# Reading a minibinder interface on a Rib/alpha-like domain

The surface in question belongs to a bacterial Rib/alpha-like domain-containing protein. It is built from β-strands, their neighbouring loops and a little helix, and it mixes glycine, proline and threonine with charged side chains. The binder is a 74-residue minibinder with three helices. Every structure and every verdict on binding here comes from prediction, and none from measurement.

Target sequence: EIKVPVTVGEQPQTDQYDPEAGSIKKPYGEPTTEDEVTNEVTIPGYPEDGEQPTLKVKDPSELPDGNTPGTTEVTVEVTYPDGTKDEIKVPVTVGEQPQTDQYDPEAGSIKKPYGEPTTEDEVTNEVT

Starting binder: PSEEELYDIGMRAFEDYFRERGVDVENLPEHVRERIDAEIRMDVELAGIFDGEEQFVRVLRADARNIYQPYKAQ

Modelled complex:
């Protein structure tokens, strides 16, 4: 097996790089913006100097409005300077609706604001 | 596929992600392994909304990245 430096023709940048993304966790009721999604995408090994790829949400209707708990995927299109394109899906998880707004505070709310339920903080103290 | 089979698929996705970066999941501190276990179980409970095993694995690898990044930074 012989490794030859590849100096032949222009290897498409989509073949040279593989985008990577993490998952996004959102509180209930908070819409997810295109910027939040594209900011989760990184391209390992891509030079920091020079012309950078363009990242866009391919279908903005995929952006969660925050009203449906669960996980969906948002497709990001990566357009490299050589014109080739790649796609990556960014999972966005919307949390459950907070329960503290559903009943009389006099009954003792045990829920913190949405997005951070923890049982060790559920003492008898009433906190909004 | 049973919940146990889904869990095994998810754990393999986590192990693959970490191994690609030189880390063996079995050597992680217990609290990190517990976070991994909890994340996989959450995704297994949501598996019905995924479009097949390929999407499930993509979600699990994205979750692995979220756990790996803070661990690596320490």
């Amino acid at each position: 097996e012989i490794k030859v430096p590849v100096t032949v023709g222009e290897q498409p940048q989509t073949d040279q790089y593989d985008p990577e993304a993490g998952s996004i966790k959102k509180p209930y009721g908070e819409p997810t913006t295109e910027d939040e999604v594209t900011n989760e995408v990184t391209i390992p090994g891509y030079p920091e100097d020079g012309e950078q790829p363009t990242l866009k949400v391919k279908d903005p209707s995929e952006l969660p409005d925050g009203n449906t708990p669960g996980t969906t995927e948002v497709t990001v299109e990566v357009t490299y300077p050589d014109g080739t394109k790649d796609e990556i899906k960014v999972p966005v998880t919307v949390g459950e609706q907070p329960q503290t707004d559903q009943y009389d505070p006099e009954a003792g709310s045990i829920k913190k604001p949405y997005g951070e339920p923890t049982t060790e903080d559920e003492v008898t103290n009433e906190v909004t | 596929p049973s919940e146990e089979e889904l869990y095994d698929i998810g754990m393999r996705a986590f192990e693959d992600y970490f191994r690609e970066r030189g880390v063996d999941v079995e050597n992680l501190p217990e609290h990190v392994r517990e976070r991994i276990d909890a994340e996989i179980r959450m995704d297994v409970e949501l598996a019905g909304i995924f479009d097949g095993e390929e999407q499930f694995v993509r979600v699990l690898r994205a979750d692995a990245r979220n756990i790996y990044q803070p661990y690596k930074a320490q």

Mutations always refer to the binder, and each candidate is built on the current lead and compared with it. The first lead is the starting binder, which the prediction cannot place reliably on the target.

## The three binder helices

After A62P/R65D, the binder is predicted to hold the target more loosely than the current lead does. Both mutations lie in helix 3, where proline removes a backbone hydrogen-bond donor and aspartate reverses a charge. Either could be costly, but neither design docks clearly enough to say.

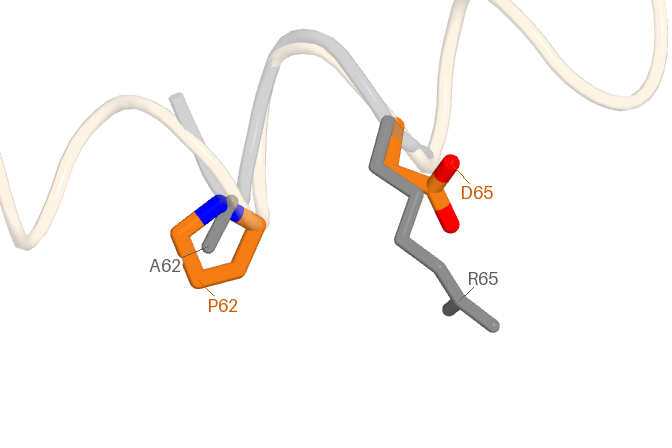
A62P/R65D with the old binder overlaid on the new pose, in the close-up colours of gray for old side chains, orange for new and blue for target residues, none of which is near enough to draw here. Only one of the repeated predictions is pictured each time, with dashes for its possible hydrogen bonds; only those that persist from model to model count as bonds in the text.

R21Q/L46V also leaves the predicted hold looser. Helix 1 loses a positive charge, and helix 2 trades leucine for a shorter, β-branched residue less suited to helices. The binding mode remains uncertain, so contacts offer no explanation.

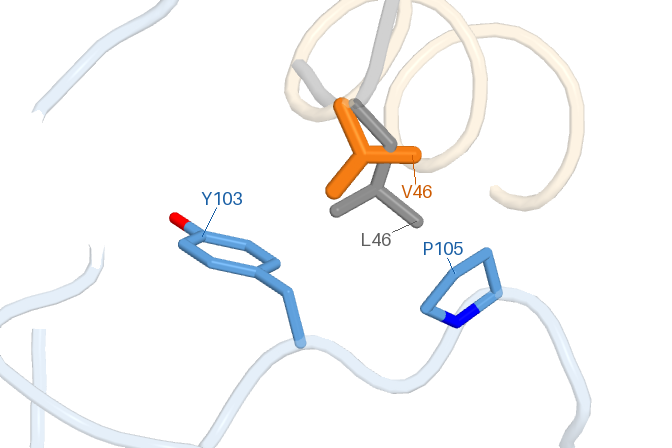
L46V with target Tyr103 and Pro105.

M42R/V59L is an affinity-reducing change in the modelled complex. It replaces a flexible nonpolar side chain in helix 2 with a charged one and enlarges a hydrophobic residue in helix 3. No dependable placement emerges.

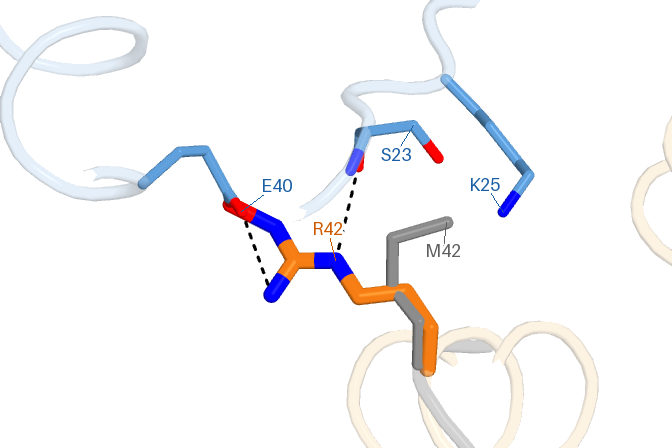
M42R with target Ser23, Lys25 and Glu40.

M42R/R58S seems, by prediction, to hurt binding. Here the helix 2 arginine comes with the loss of one in helix 3, and the docking is still unresolved. Two setbacks cast suspicion on binder Arg42, although it is never tested alone.

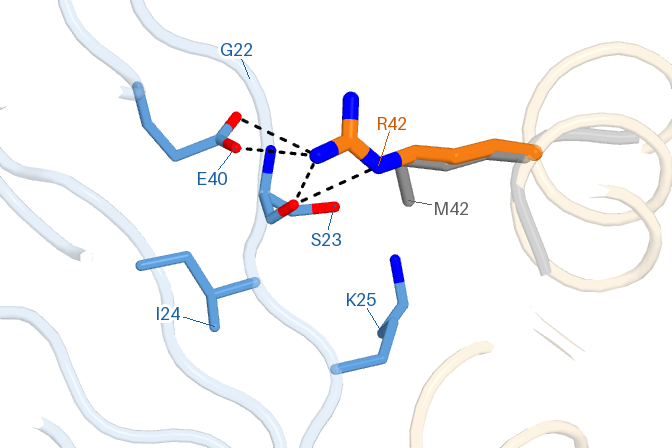
M42R with target Gly22, Ser23, Ile24, Lys25 and Glu40.

With Y17Q/N66Y, predicted binding is diminished. An aromatic ring leaves helix 1 and another appears in helix 3, but there is no trustworthy interface in which to judge either.

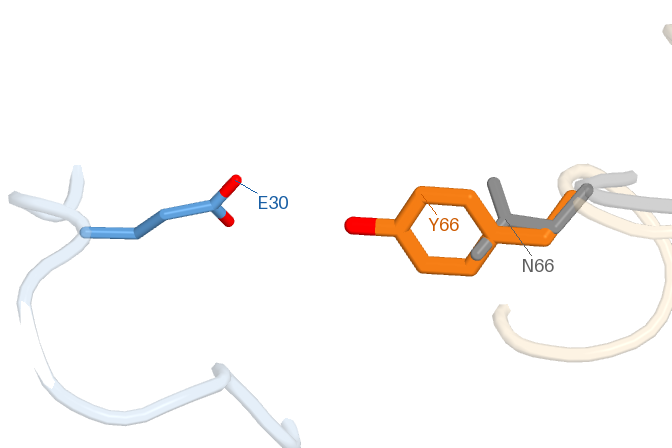
N66Y with target Glu30.

The thing to know about Q55I/R65L is that it leaves the predicted interaction about as strong as before. These helix 3 mutations do yield a readable pose: binder Ile55 rests on target Thr71, and binder Leu65 lies along the target loop of Glu20, Ala21 and Gly22. The nonpolar contacts bring no clear gain, so the starting binder remains the lead.

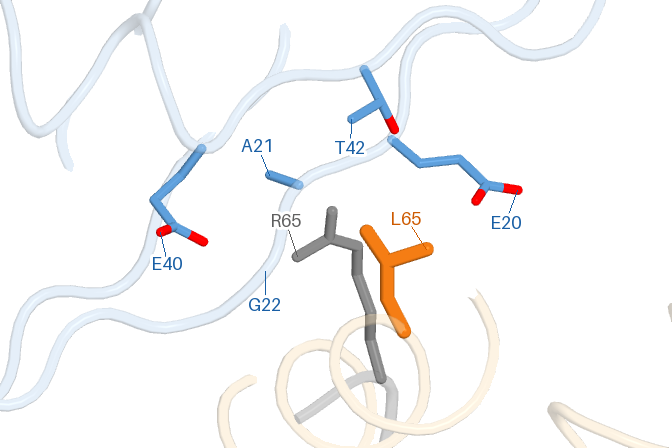
R65L with target Glu20, Ala21, Gly22, Glu40 and Thr42.

After Q55E/R65A, the binder is expected to hold on more loosely than the current lead. The same two positions now make helix 3 more negative, which may suit this acidic target poorly. The pose is too uncertain to confirm that.

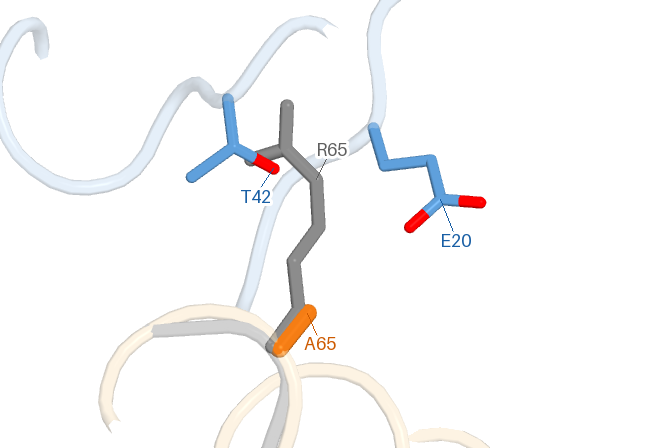
R65A with target Glu20 and Thr42.

E39R/Q55I loosens the predicted hold. Binder Ile55 returns alongside a charge reversal in helix 2, and this time the complex is undefined. Isoleucine at 55 is evidently not enough to settle the binder in place.

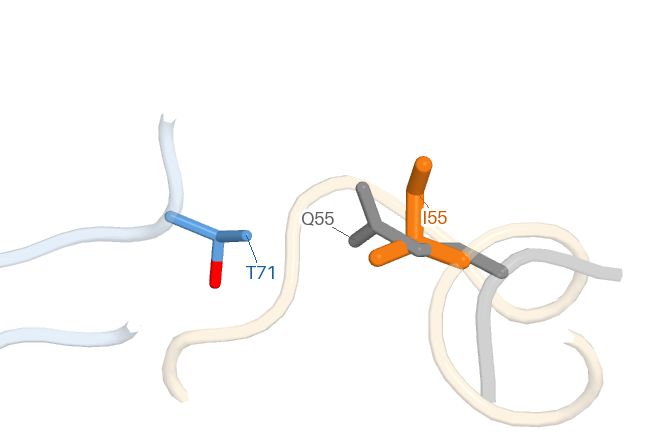
Q55I with target Thr71.

F50Y/R58S is computed to be roughly affinity-neutral. It adds a hydroxyl in the loop after helix 2 and removes a helix 3 arginine. Since neither design docks convincingly, the tie says little about what these positions need, and the lead is unchanged.

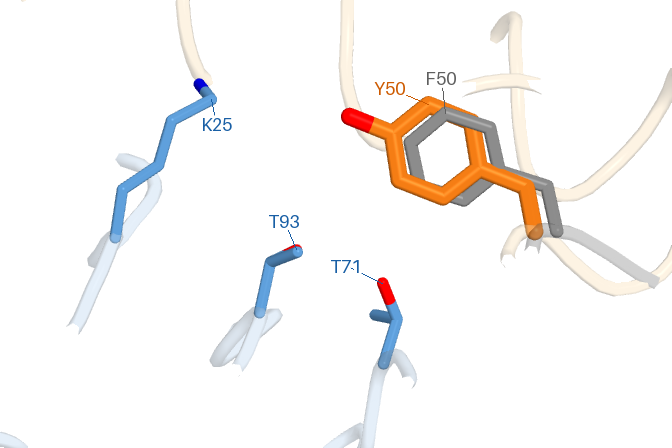
F50Y with target Lys25, Thr71 and Thr93.

## The end of helix 2 and the target strands

I49L/K72R seems to help predicted binding greatly, and it becomes the current lead. The binder now has a well-defined pose. Its Leu49, at the end of helix 2, nestles against target Pro69, Gly70, Thr93 and Glu96, while its backbone hydrogen-bonds to target Thr71, including a main-chain to main-chain bond. Binder Arg72 in helix 3 makes no lasting contact.

Leucine is therefore the likelier cause, though the two mutations are not separated. It is as hydrophobic as isoleucine but branches farther from the backbone, which may let the main chain approach the target strand. Both mutations are carried forward.

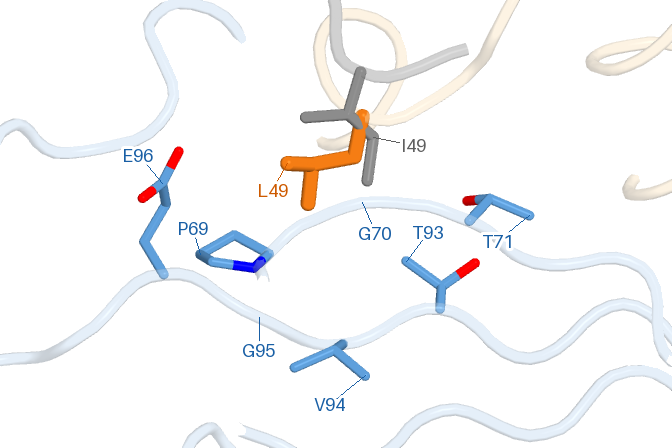
I49L with target Pro69, Gly70, Thr71, Thr93, Val94, Gly95 and Glu96.

## Around target Lys25 and Pro91

With A62Y/D63N, predicted binding is greatly diminished. In the lead's helix 3, Ala62 fits against target Gly22, Ser23 and Pro91, while Asp63 hydrogen-bonds to target Ser23 and forms a salt bridge with target Lys25. Tyrosine probably overfills the alanine's space, and neutral asparagine cannot keep the salt bridge. The variant has no reliable pose.

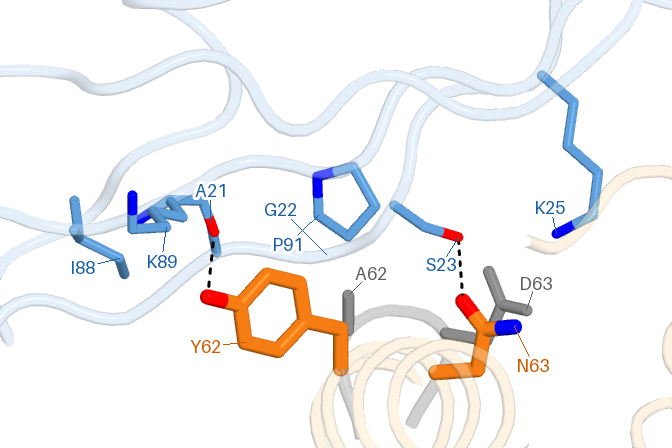
A62Y/D63N with target Gly22, Ser23, Lys25 and Pro91.

D43N/L46P sharply weakens the predicted interaction. Helix 2 of the lead meets target Lys25 in two ways: Asp43 pairs with its charge, and Leu46 lies against it. A lysine has a hydrocarbon stem as well as a charged tip, so both partners suit it. This candidate removes the charge and puts proline in the helix, and either could explain why the docking becomes uncertain.

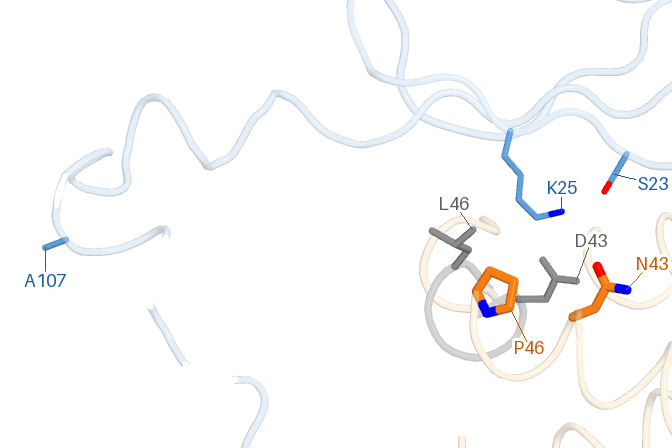
D43N/L46P with target Ser23, Lys25 and Ala107.

After D43E/V59Q, the modelled binder holds on far more loosely than the current lead and loses its defined placement. Glutamate keeps the charge of binder Asp43 but may reach too far for the same salt bridge to target Lys25. In helix 3, polar glutamine replaces the valine that covers the nonpolar ring of target Pro91. The blame cannot be divided between them.

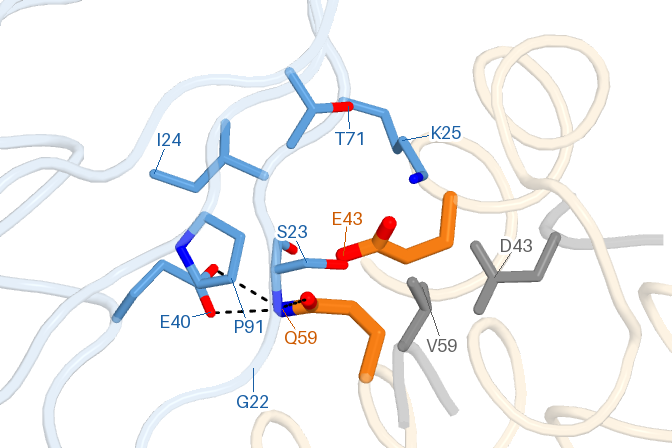
D43E/V59Q with target Ser23, Lys25, Thr71 and Pro91.

E45A/N66K leaves the predicted hold much looser. Binder position 45 in helix 2 has no steady partner before or after. In helix 3, Asn66 touches target Gly22 and hydrogen-bonds to the backbone of target Ser23, whereas Lys66 gives up these contacts and brings a positive charge close to target Lys25. Binder Ala62 also loses touch with target Pro91. Repulsion and the missing hydrogen bond are plausible causes.

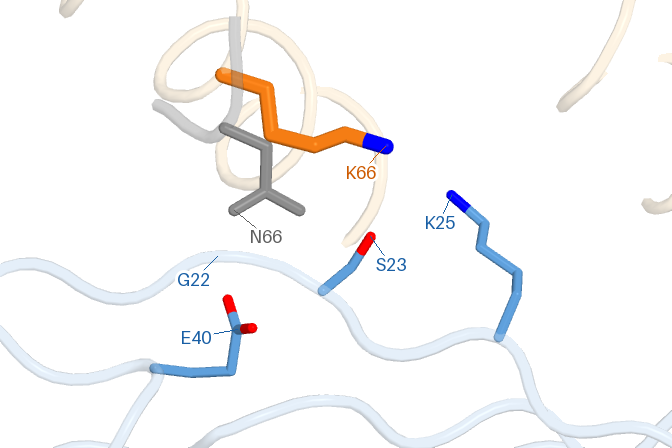
N66K with target Gly22, Ser23, Lys25 and Glu40.

## Around target Thr71 and Glu73

L46Y/Q55H is a strongly affinity-reducing change in the prediction, and the pose shifts. Binder Tyr46 lies on target Gly70, where leucine lay on target Lys25. Binder His55 keeps glutamine's hydrogen bond to target Glu73 but not its packing on target Thr71.

New contacts appear, from binder Val59 to target Thr71 and from binder Asn66 to target Ser23. However, binder Leu49 loses target Pro69 and its backbone bonds to Thr71. The new contacts seem a poor exchange for that anchor.

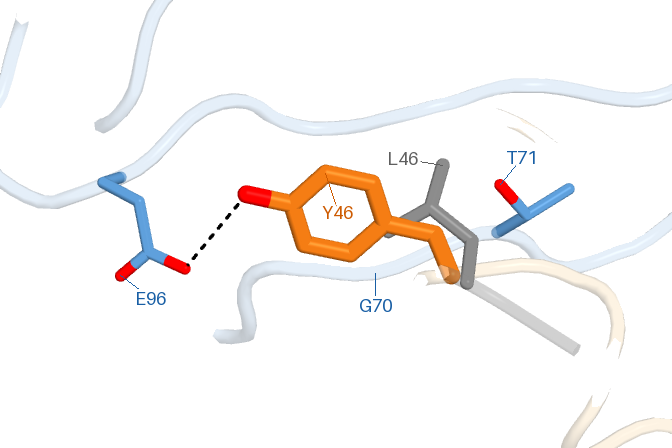
L46Y with target Gly70, Thr71 and Glu96.

E45P/Q55E seems to hurt predicted binding badly, and no dependable pose survives. Glutamate at binder position 55 would face target Glu73, turning a hydrogen-bonding pair into like charges. Binder position 45 has no steady target contact in the lead, but proline there could distort helix 2.

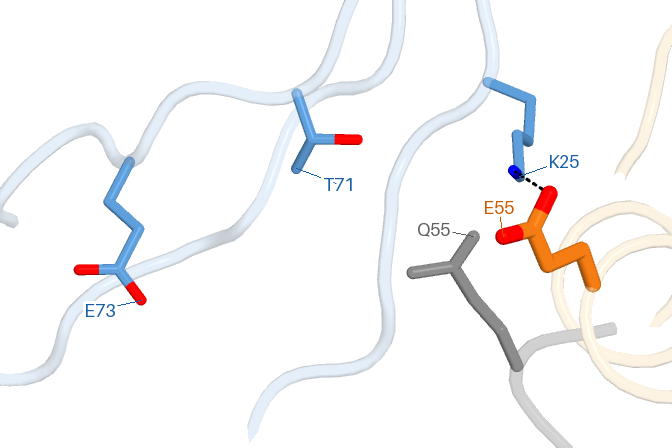
Q55E with target Lys25, Thr71 and Glu73.

## Helix 3 and the target loops

With R65N/P70A, predicted binding is greatly enhanced, and this candidate becomes the current lead. Binder Arg65 stretched over target Glu20, Ala21 and Gly22, hydrogen-bonding to target Thr42 and the backbone of target Glu40. The shorter Asn65 sits on target Ala21 and hydrogen-bonds to its backbone, and neighbouring binder Asn66 gains a hydrogen bond to target Glu40.

A compact amide may fit this loop more precisely than arginine does. Binder position 70 has no steady target contact either way, but replacing its proline with alanine may steady helix 3, so neither mutation can take sole credit.

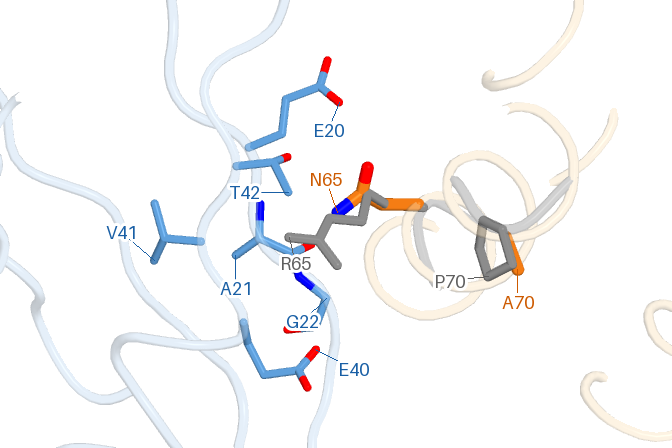
R65N/P70A with target Glu20, Ala21, Gly22, Glu40, Val41 and Thr42.

L49K/D63E greatly weakens the predicted interaction. Binder Lys49 forms a salt bridge with target Glu96, but gives up leucine's broad packing and the backbone bonds to target Thr71. Binder Glu63 keeps the salt bridge to target Lys25 and loses the hydrogen bond to target Ser23.

Elsewhere, binder Asp43 and Leu46 let go of target Lys25, and binder Phe50 moves from target Thr93 to Thr71. Binder Arg58 and Asn65 pick up contacts with target Lys89 and Gly22, respectively. An added salt bridge apparently cannot make up for the lost fit.

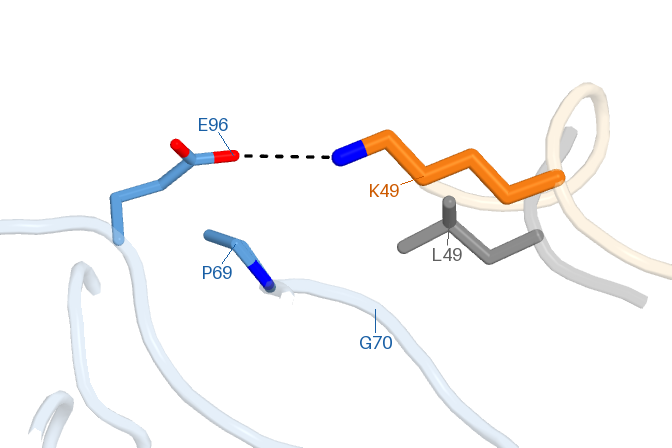
L49K with target Pro69, Gly70 and Glu96.

After L60N/I67V, the binder is predicted to hold on more tightly than the current lead, and both mutations are kept. Neither helix 3 position has a steady target contact before or after. Binder Asn65 gains a hydrogen bond to target Thr42, while binder Glu39 loses a salt bridge to target Lys25. A small adjustment in helix packing is possible, but the contacts do not really explain the gain.

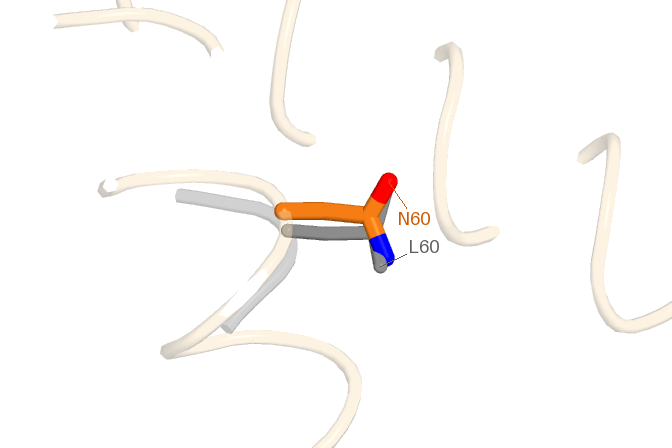
L60N, with no target residue near enough to draw.

## What this surface wants

The best design overall carries I49L/L60N/R65N/I67V/P70A/K72R. It has a confidently modelled interface and is predicted to bind far better than the starting binder.

Final binder: PSEEELYDIGMRAFEDYFRERGVDVENLPEHVRERIDAEIRMDVELAGLFDGEEQFVRVNRADANNVYQAYRAQ

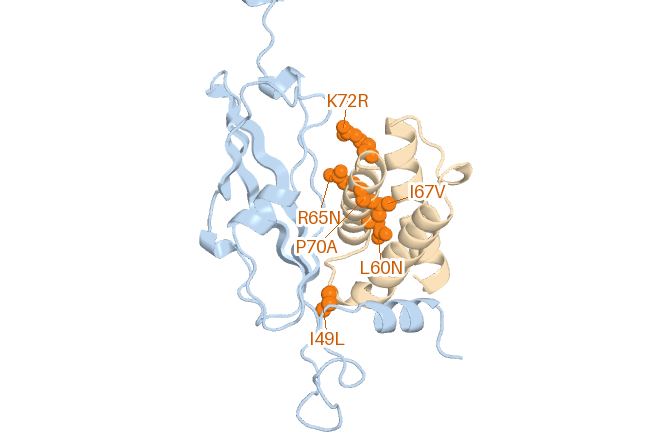
The whole final complex, with the target in pale blue, the binder in pale orange and side chains that differ from the start as orange spheres.

The predictions favor leucine at binder position 49, packed against target Pro69, Gly70, Thr93 and Glu96 with its backbone bonded to Thr71. Beside it, binder Phe50 covers target Thr93. Position 55 suits glutamine, which touches target Thr71 and hydrogen-bonds to Glu73, itself paired with binder Arg58.

Around target Lys25, they favor short acids at binder positions 43 and 63, with nonpolar Met42 and Leu46 alongside. Compact, nonpolar binder Val59 and Ala62 suit target Pro91. Asparagines at binder positions 65 and 66 offer hydrogen bonds to the backbone of target Ala21 and Ser23, and to target Thr42 and Glu40. From helix 1, binder Tyr17 and Arg21 engage target Glu20, while binder Gln69 rests on target Thr42.

The predictions argue against prolines within the binder helices, bulky rings at 46 or 62, a positive charge near target Lys25, an acid facing target Glu73, and trading the packing at 49 for a salt bridge. Because every mutation is tested as part of a pair, these preferences remain inferences.